User: The target is the proteinase inhibitor I42 chagasin domain-containing protein from Clostridium.

Target sequence: MNISLEGNPIASCGWEYSTKTDGIINEDYDEYITNNNGLYGSGGIYTWKFLALKEGTTEITFRYSQPWEKEKVYEIKTYICTVDKELNIFIKEKYLVILLYI

Starting minibinder sequence: MKEYRYELENGYYVYLEADPDRDPIIVVGYIYDKKLSDEPVPESRISGIFLRLDGNKIRRFPGEVRSDVDPELLRKLRKEMKKIAEEVLKELAQ

The predicted pose of the binder on its target:
Amino acid sequence: MNISLEGNPIASCGWEYSTKTDGIINEDYDEYITNNNGLYGSGGIYTWKFLALKEGTTEITFRYSQPWEKEKVYEIKTYICTVDKELNIFIKEKYLVILLYI
Amino acid sequence: MKEYRYELENGYYVYLEADPDRDPIIVVGYIYDKKLSDEPVPESRISGIFLRLDGNKIRRFPGEVRSDVDPELLRKLRKEMKKIAEEVLKELAQ
């Protein structure tokens, strides 16, 4: 099962992720491929391949930030990941509902 | 600053740098091709890695890959670099 996200190296930013519950899935590999062999500013695609380890549910949270500055997170994407008895992986993006009350 | 060199297969090696006194601790480095240079110079880099230790959690930022290296070989080398770099970070953290 693959997850792919766009990145833009202009701000020296990258993606990293964490899981809410370990032992459900594991990363097989990841890669970041830039467009057009540009020196900078070309953008690119991050891809992670995950394998199922056991039946269960976890969450995968990806954070787009500057690697040396943990306080500056520009984007967060969370996926709900479910592995069935046959070790099939199903994902959907988790959405946050923000309600403003006056 | 500490420096680490680990030989890999097919004439590649990992070269890592880390400052054990930094907060947070960061490990950065690359896989290098010895056929291009015995020294860790920018033109011999084929893929990078960046680790940051946030509390007790390791944050890993995937590095670039070169399109002129066989993808299956590169995936294998990157897995070895990841393992090595995480071990270095854990040793520095204790």

Model: Nothing here is measured in an assay; every structure and every effect on binding is a model's prediction.

User: The first trial changes the binder with V41T in a loop and F50I in strand 4. What happens?

Model: The modelled interaction gets stronger, making this the current lead. Binder F50 rests against target P67 and W68, while the smaller I50 keeps only P67. Binder D54 also leaves target K70, and binder R59 loses its salt bridge to target E16. Position 41 has no lasting target contact, so the contacts alone don't explain the gain.

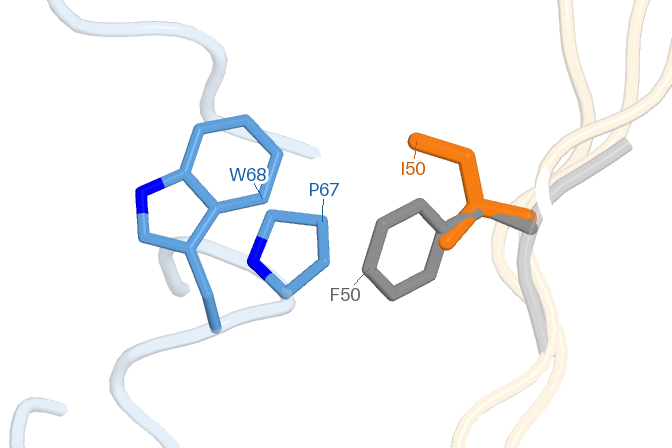
F50I beside target P67 and W68, with the old side chain gray, the new one orange and target residues blue. Here and below, any dashes link polar atoms that lie close in one sampled model; only those that persist from model to model count as bonds in the text.

User: What about K35R in a loop, R59I in strand 5 and E91K in the helix?

Model: Together they are predicted to be harmless, and the current lead stays. Binder I59 lies against target E16 as arginine does, without putting a positive charge near target R63, but that relief brings no evident gain. Binder positions 35 and 91 stay off the interface.

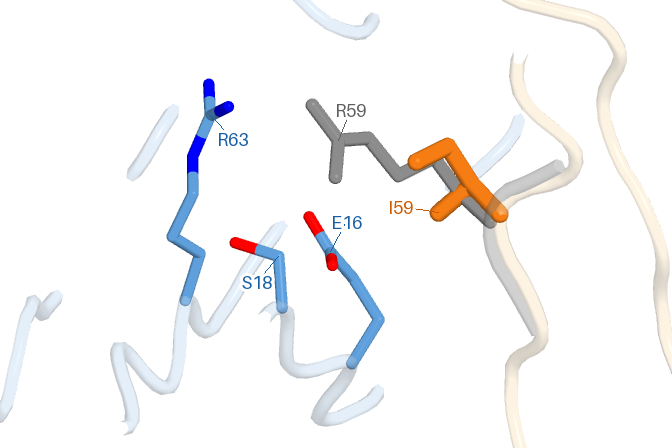
R59I with target E16, S18 and R63.

User: How do I50F and the helix change K79T fare?

Model: This design scores below the current lead. Binder F50 regains target W68, but T79 gives up lysine's salt bridge and its hydrogen bond to the backbone of target D28. Binder R75 also loses its polar links to target Y29 and E31. A short, neutral threonine probably serves this acidic edge poorly, though the reversal at 50 may contribute.

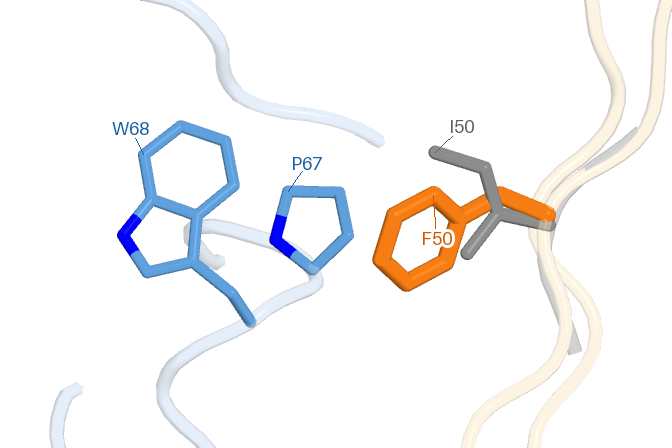
I50F next to target P67 and W68.

User: What do F61Q and E64K, both in strand 5, do?

Model: They are strongly disfavored by the calculation. In the current lead, binder F61 covers target G14, W15, E16 and P67, and binder E64 leans on target Y32. The variant has no reliable placement, so its contacts can't be read. Losing the aromatic ring is a plausible cause, but the charge reversal could matter too.

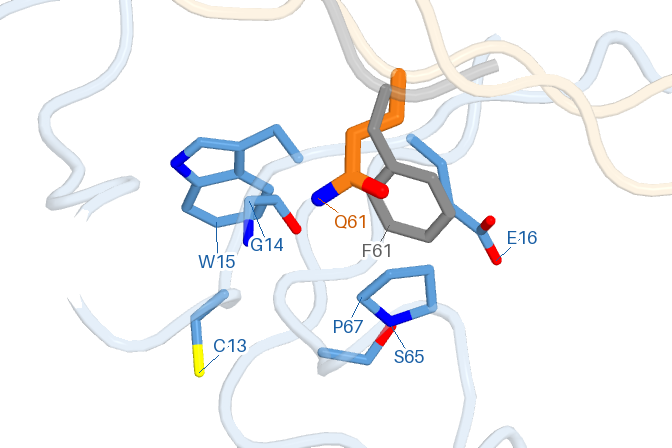
F61Q among target G14, W15, E16 and P67.

User: And N10E in a loop with K57A in strand 5?

Model: Predicted binding is about the same, so neither is carried forward. Neither position holds a contact with the target before or after, which fits the indifference.

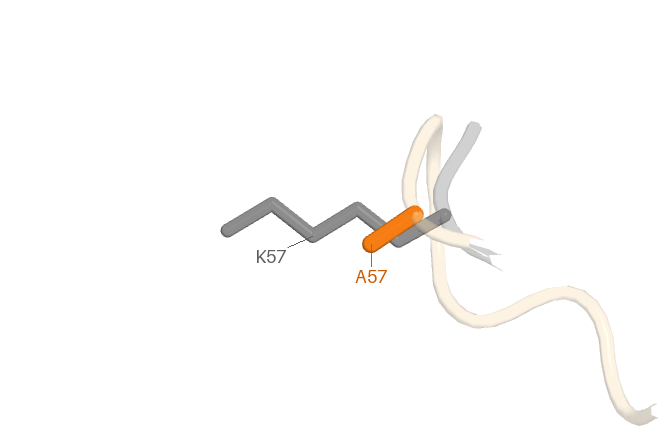
K57A, with no target residue near enough to draw.

User: What comes of R59N with E64W?

Model: The design is predicted to bind worse. Binder N59 still meets target E16, but W64 only grazes target Y32, where glutamate sits against it. Binder R75 also loses its hydrogen bond to target Y29. The larger ring apparently buys no extra packing, although neither change is tested alone.

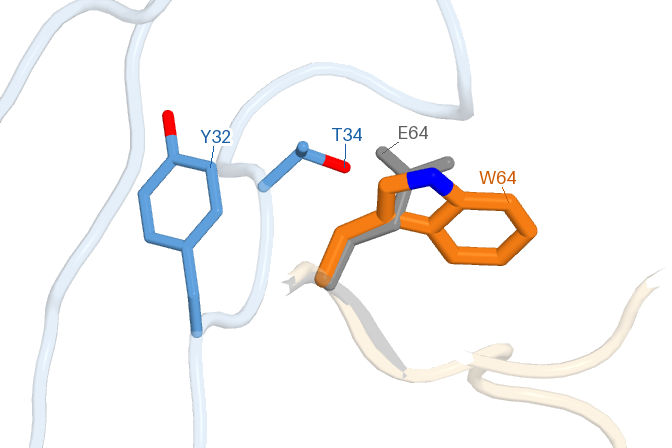
E64W near target Y32 and T34.

User: Suppose the binder takes I50G and F61H?

Model: The modelled interaction gets much weaker, and no dependable bound arrangement emerges. Binder I50 and F61 both touch target P67 in the current lead. Glycine removes one side chain and histidine makes the other smaller and more polar, which probably strips the nonpolar cover from that proline.

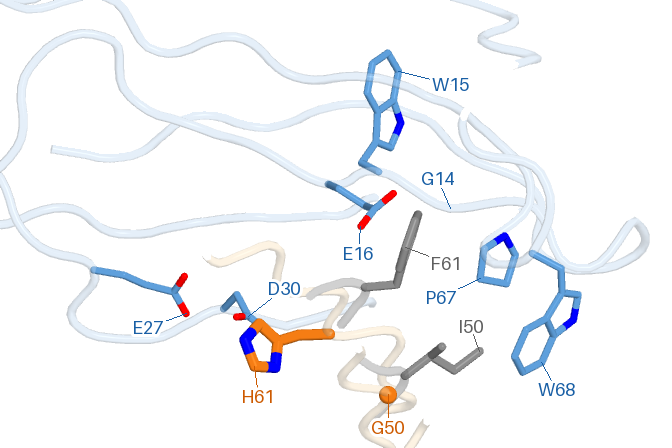
F61H and I50G with target G14, W15, E16, P67 and W68.

User: How about F61Y with its strand neighbor P62M?

Model: The pair is predicted to be harmful. Binder Y61 keeps the ring's contacts and adds a hydrogen bond to target S65. Binder P62 nestles against target D30, Y46 and W48, whereas M62 leaves W48 and reaches target E31 and Y32. Hydrogen bonds from binder V65 and R78 to the backbone of target Y32 and D30, respectively, disappear. Methionine may be disturbing the backbone pairing, but its effect isn't separated from tyrosine's.

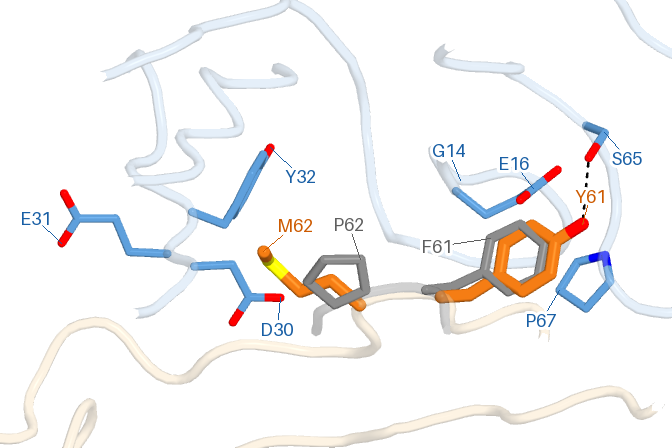
F61Y and P62M with target G14, E16, D30, Y32, S65 and P67.

User: What follows from the loop changes S44A and V65T?

Model: They are predicted to be helpful, and both enter the current lead. Binder T65 keeps valine's backbone hydrogen bond with target Y32, while position 44 has no regular target partner. Threonine is branched like valine but more polar, which may suit an exposed edge. Still, no contact is gained and binder R75 loses its hydrogen bond to target Y29, so the cause is unclear.

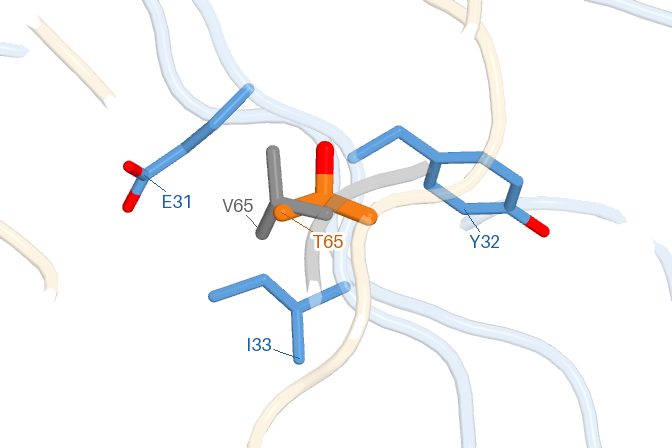
V65T alongside target E31, Y32 and I33.

User: What if F61L, P62M and E64F come together?

Model: The design scores far below the current lead and can't be placed on the target with any certainty. It gives up the binder's aromatic ring at 61, the proline against target Y46 and W48, and E64's hydrogen bond to target T34. All the replacements are hydrophobic, suggesting that greasiness alone can't substitute for shape here.

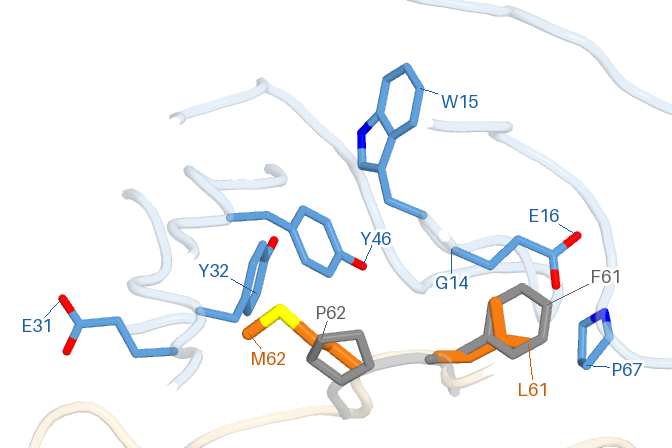
P62M and F61L with target G14, E16, Y32, Y46 and P67.

User: How does the binder do with R59I, R60E in strand 5 and K82R in the helix?

Model: It is predicted to bind far worse. Binder R60 forms salt bridges with target E27 and D30, whereas E60 puts a negative charge beside D30, despite a backbone hydrogen bond to target Y46. Binder I59 still meets target E16 and binder R82 pairs with target D30, but the binder shifts, loosening its F61 and P62 contacts. Repulsion at 60 is a likely cause, since R59I appears tolerated earlier.

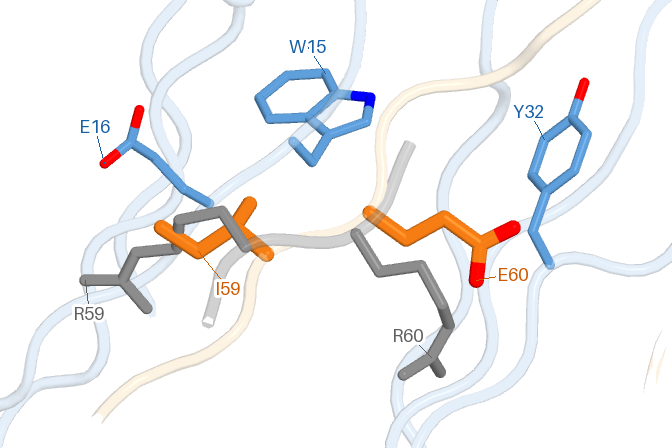
R60E and R59I near target W15, E16 and Y32, with the old binder overlaid on the new pose.

User: And R60N with S67P in a loop and L74V in the helix?

Model: This set is favored by the calculation and becomes the current lead. Binder N60 trades arginine's salt bridges for a hydrogen bond to target D30, while binder P67 and V74 make no persistent contact. New packing joins binder E64 to target Y32, binder T65 to target I33 and binder K79 to target D28. Binder F61 loses target W15, and E64 its hydrogen bond to target T34. A compact residue at 60 may let this edge settle closer, though the other changes could help indirectly.

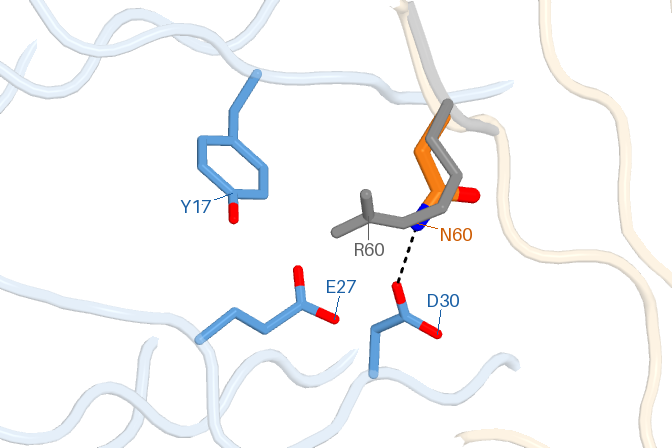
R60N with target Y17, E27 and D30.

User: What is the effect of D54Y in strand 4 with N60Y?

Model: The modelled interaction gets far weaker. Binder Y60 abandons target D30 for packing and backbone pairing with target Y17. Binder Y54 hydrogen bonds to the backbone of target K70, which aspartate only skims. Meanwhile, binder P62 loses target D30, and binder I50 loses target W68, which it reaches in the current lead. The bulky rings seem to win new contacts at the expense of more useful ones.

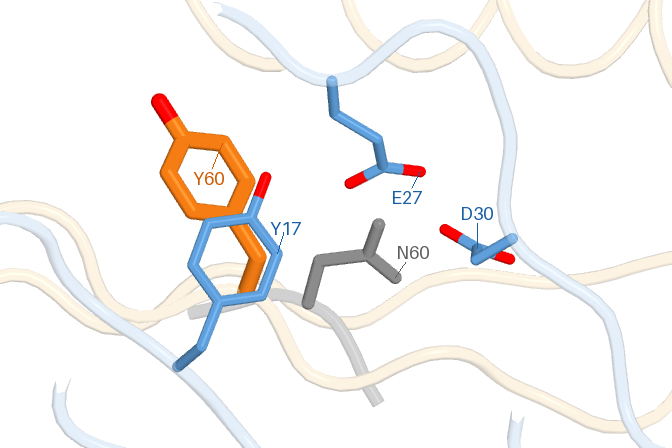
N60Y with target Y17, E27 and D30.

User: What if N60Y is paired with R59N?

Model: That scores below the current lead. Binder N59 stays against target E16, but Y60 loses the hydrogen bond to target D30 and merely brushes target W15 and E16. Binder K79 also loses its packing against target D28. Both tyrosine trials suggest a poor fit at 60, though neither isolates it.

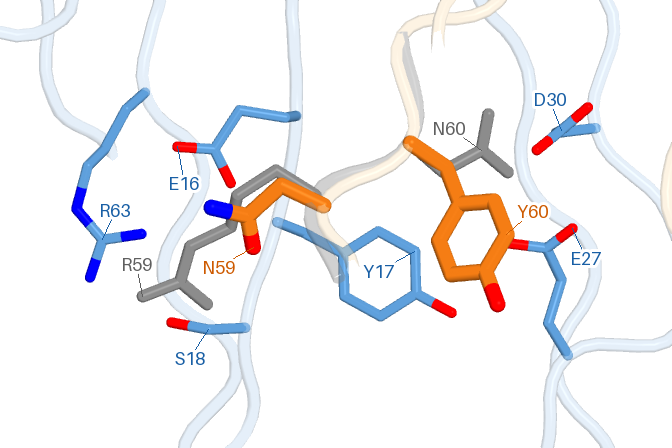
R59N and N60Y with target E16, Y17, D30 and R63.

User: How do F61R and the helix change R75W turn out?

Model: They are predicted to be very harmful. Binder R61 gains a salt bridge to target E16 and hydrogen bonds to target G14 and S65. Binder W75 keeps target Y29 but loses the salt bridge to target E31, and binder I50 and R52 lose contacts with the target loop from P67 to K70. The added polar bonds apparently can't offset these losses.

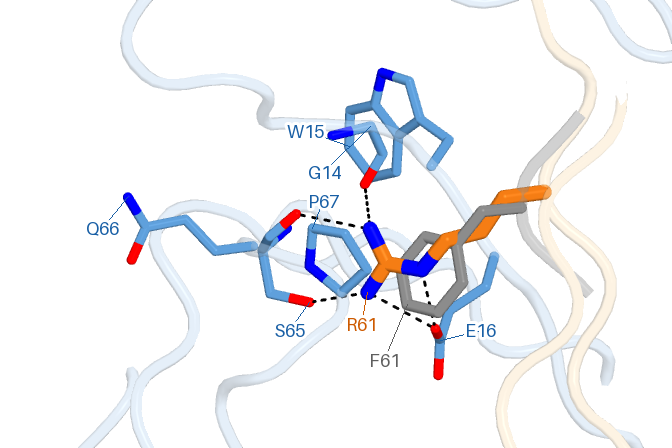
F61R among target G14, E16, S65 and P67.

User: What about I26M in strand 3, together with F61W and R75N?

Model: The calculation heavily disfavors them. Binder M26 moves from target W68 to P67, and binder W61 spreads onto target C13 and Q66, bonding to the backbone of S65. Binder N75 exchanges target Y29 and E31 for I33 and T34. The whole binder shifts, and its P62 leaves target D30. Tryptophan may be too large for this site, but any of the changes could drive the movement.

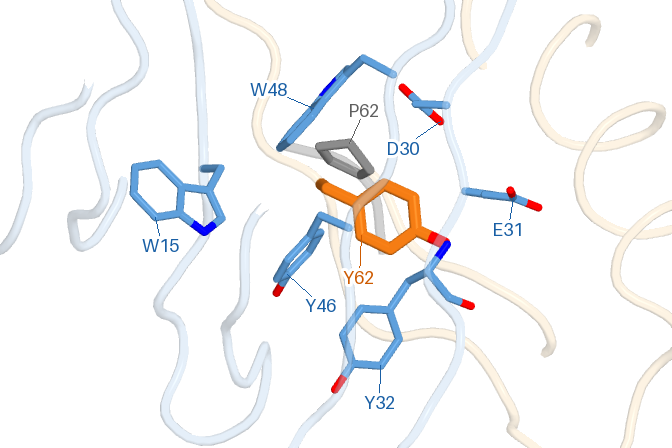
F61W near target C13, G14, S65, Q66 and P67, with the old binder overlaid on the new pose.

User: What happens with R59K and P62Y?

Model: The design is predicted to bind much worse. Binder K59 adds a salt bridge to target E16. Binder Y62 leaves target W48 and hydrogen bonds to the backbone of target Y32, while binder T65 loses its own bond there and E64 comes away from target Y32 and T34. As with methionine, a larger residue at 62 seems to disrupt the neighboring backbone pairing.

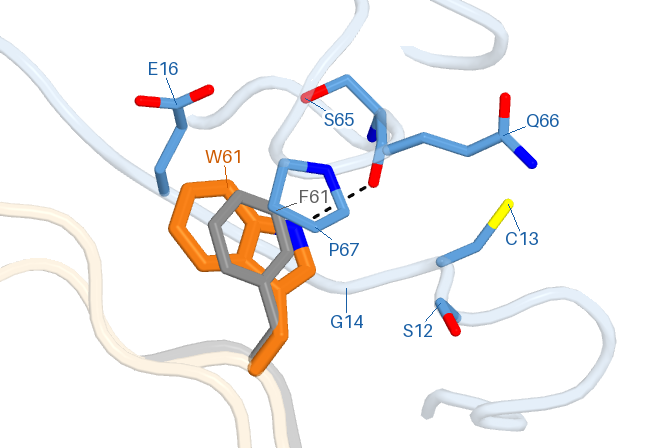
P62Y with target D30, E31, Y32, Y46 and W48.

User: And G63I, E64L and T65I, where strand 5 runs into a loop?

Model: This variant scores far below the current lead. Binder I63 loses glycine's faint contact with target Y32, and binder L64 hardly reaches that residue and leaves target T34. Binder I65 has neither the backbone bond to target Y32 nor the contact with target I33. A run of bulky hydrophobic side chains probably keeps the backbones apart.

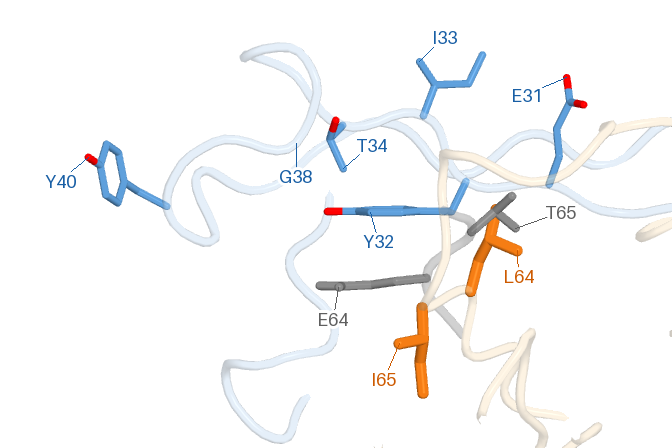
E64L and T65I beside target E31, Y32, I33 and T34.

User: What do the reversals N60R and T65V do?

Model: The modelled interaction gets weaker. Binder R60 recovers its salt bridges to target E27 and D30, but binder V65 touches target Y32 without the backbone bond and leaves target I33. Binder E64 and K79 lose packing on target T34 and D28, respectively. Close fit seems to matter more here than added charge pairs, though the reversals can't be judged separately.

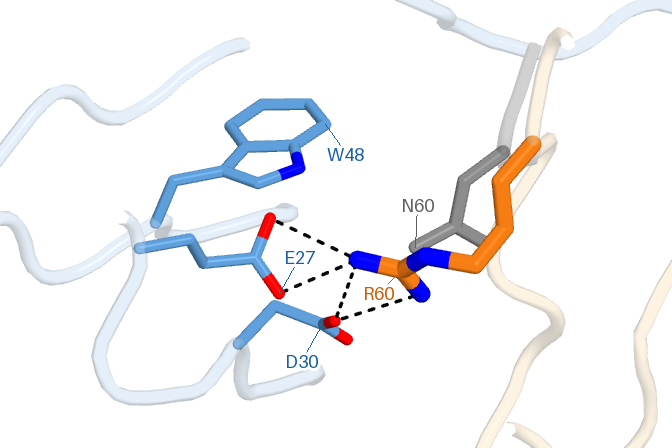
N60R with target E27, D30 and W48.

User: Which design is best overall?

Model: It is the current lead, carrying V41T, S44A, F50I, R60N, V65T, S67P and L74V. It is predicted to bind far better than the start, and its interface is modelled with confidence.

Final sequence: MKEYRYELENGYYVYLEADPDRDPIIVVGYIYDKKLSDEPTPEARISGIILRLDGNKIRNFPGETRPDVDPELVRKLRKEMKKIAEEVLKELAQ

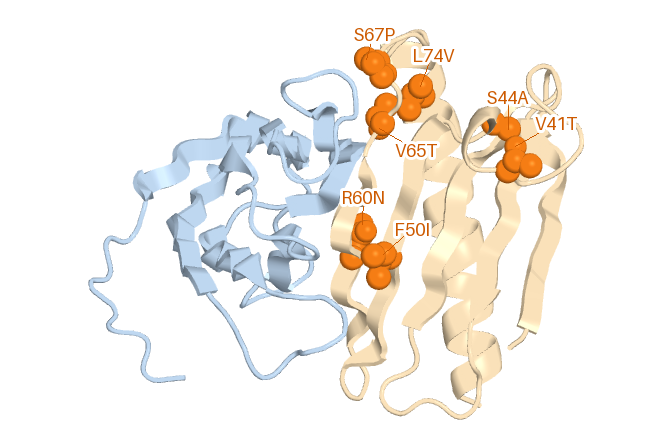
The whole final complex, with the target pale blue, the binder pale orange and side chains that differ from the start as orange spheres.

User: What does this target want from a binder?

Model: The predictions favor a closely fitted strand 5, with phenylalanine at binder 61 against target G14, E16 and P67, and proline at binder 62 against target D30, Y46 and W48. Around them, they favor a compact polar asparagine at 60 for target D30, glycine at 63, glutamate at 64 along target Y32 and T34, and threonine at 65 with its backbone paired to target Y32. Binder 59 appears less demanding.

On one flank, nonpolar binder I26 and I50 cover target W68, with I50 also on target P67, while binder R52 bonds to that proline's backbone. On the other, the binder helix offers positive R75, R78, K79 and K82 to target E31, D30, D28 and E27, respectively.

Because the changes come in groups, these preferences are inferences. The predictions favor avoiding an acid or a bulky ring at 60, replacement of F61, larger residues at 62, bulky hydrophobics across 63 to 65, and loss of positive charge at 75 or 79.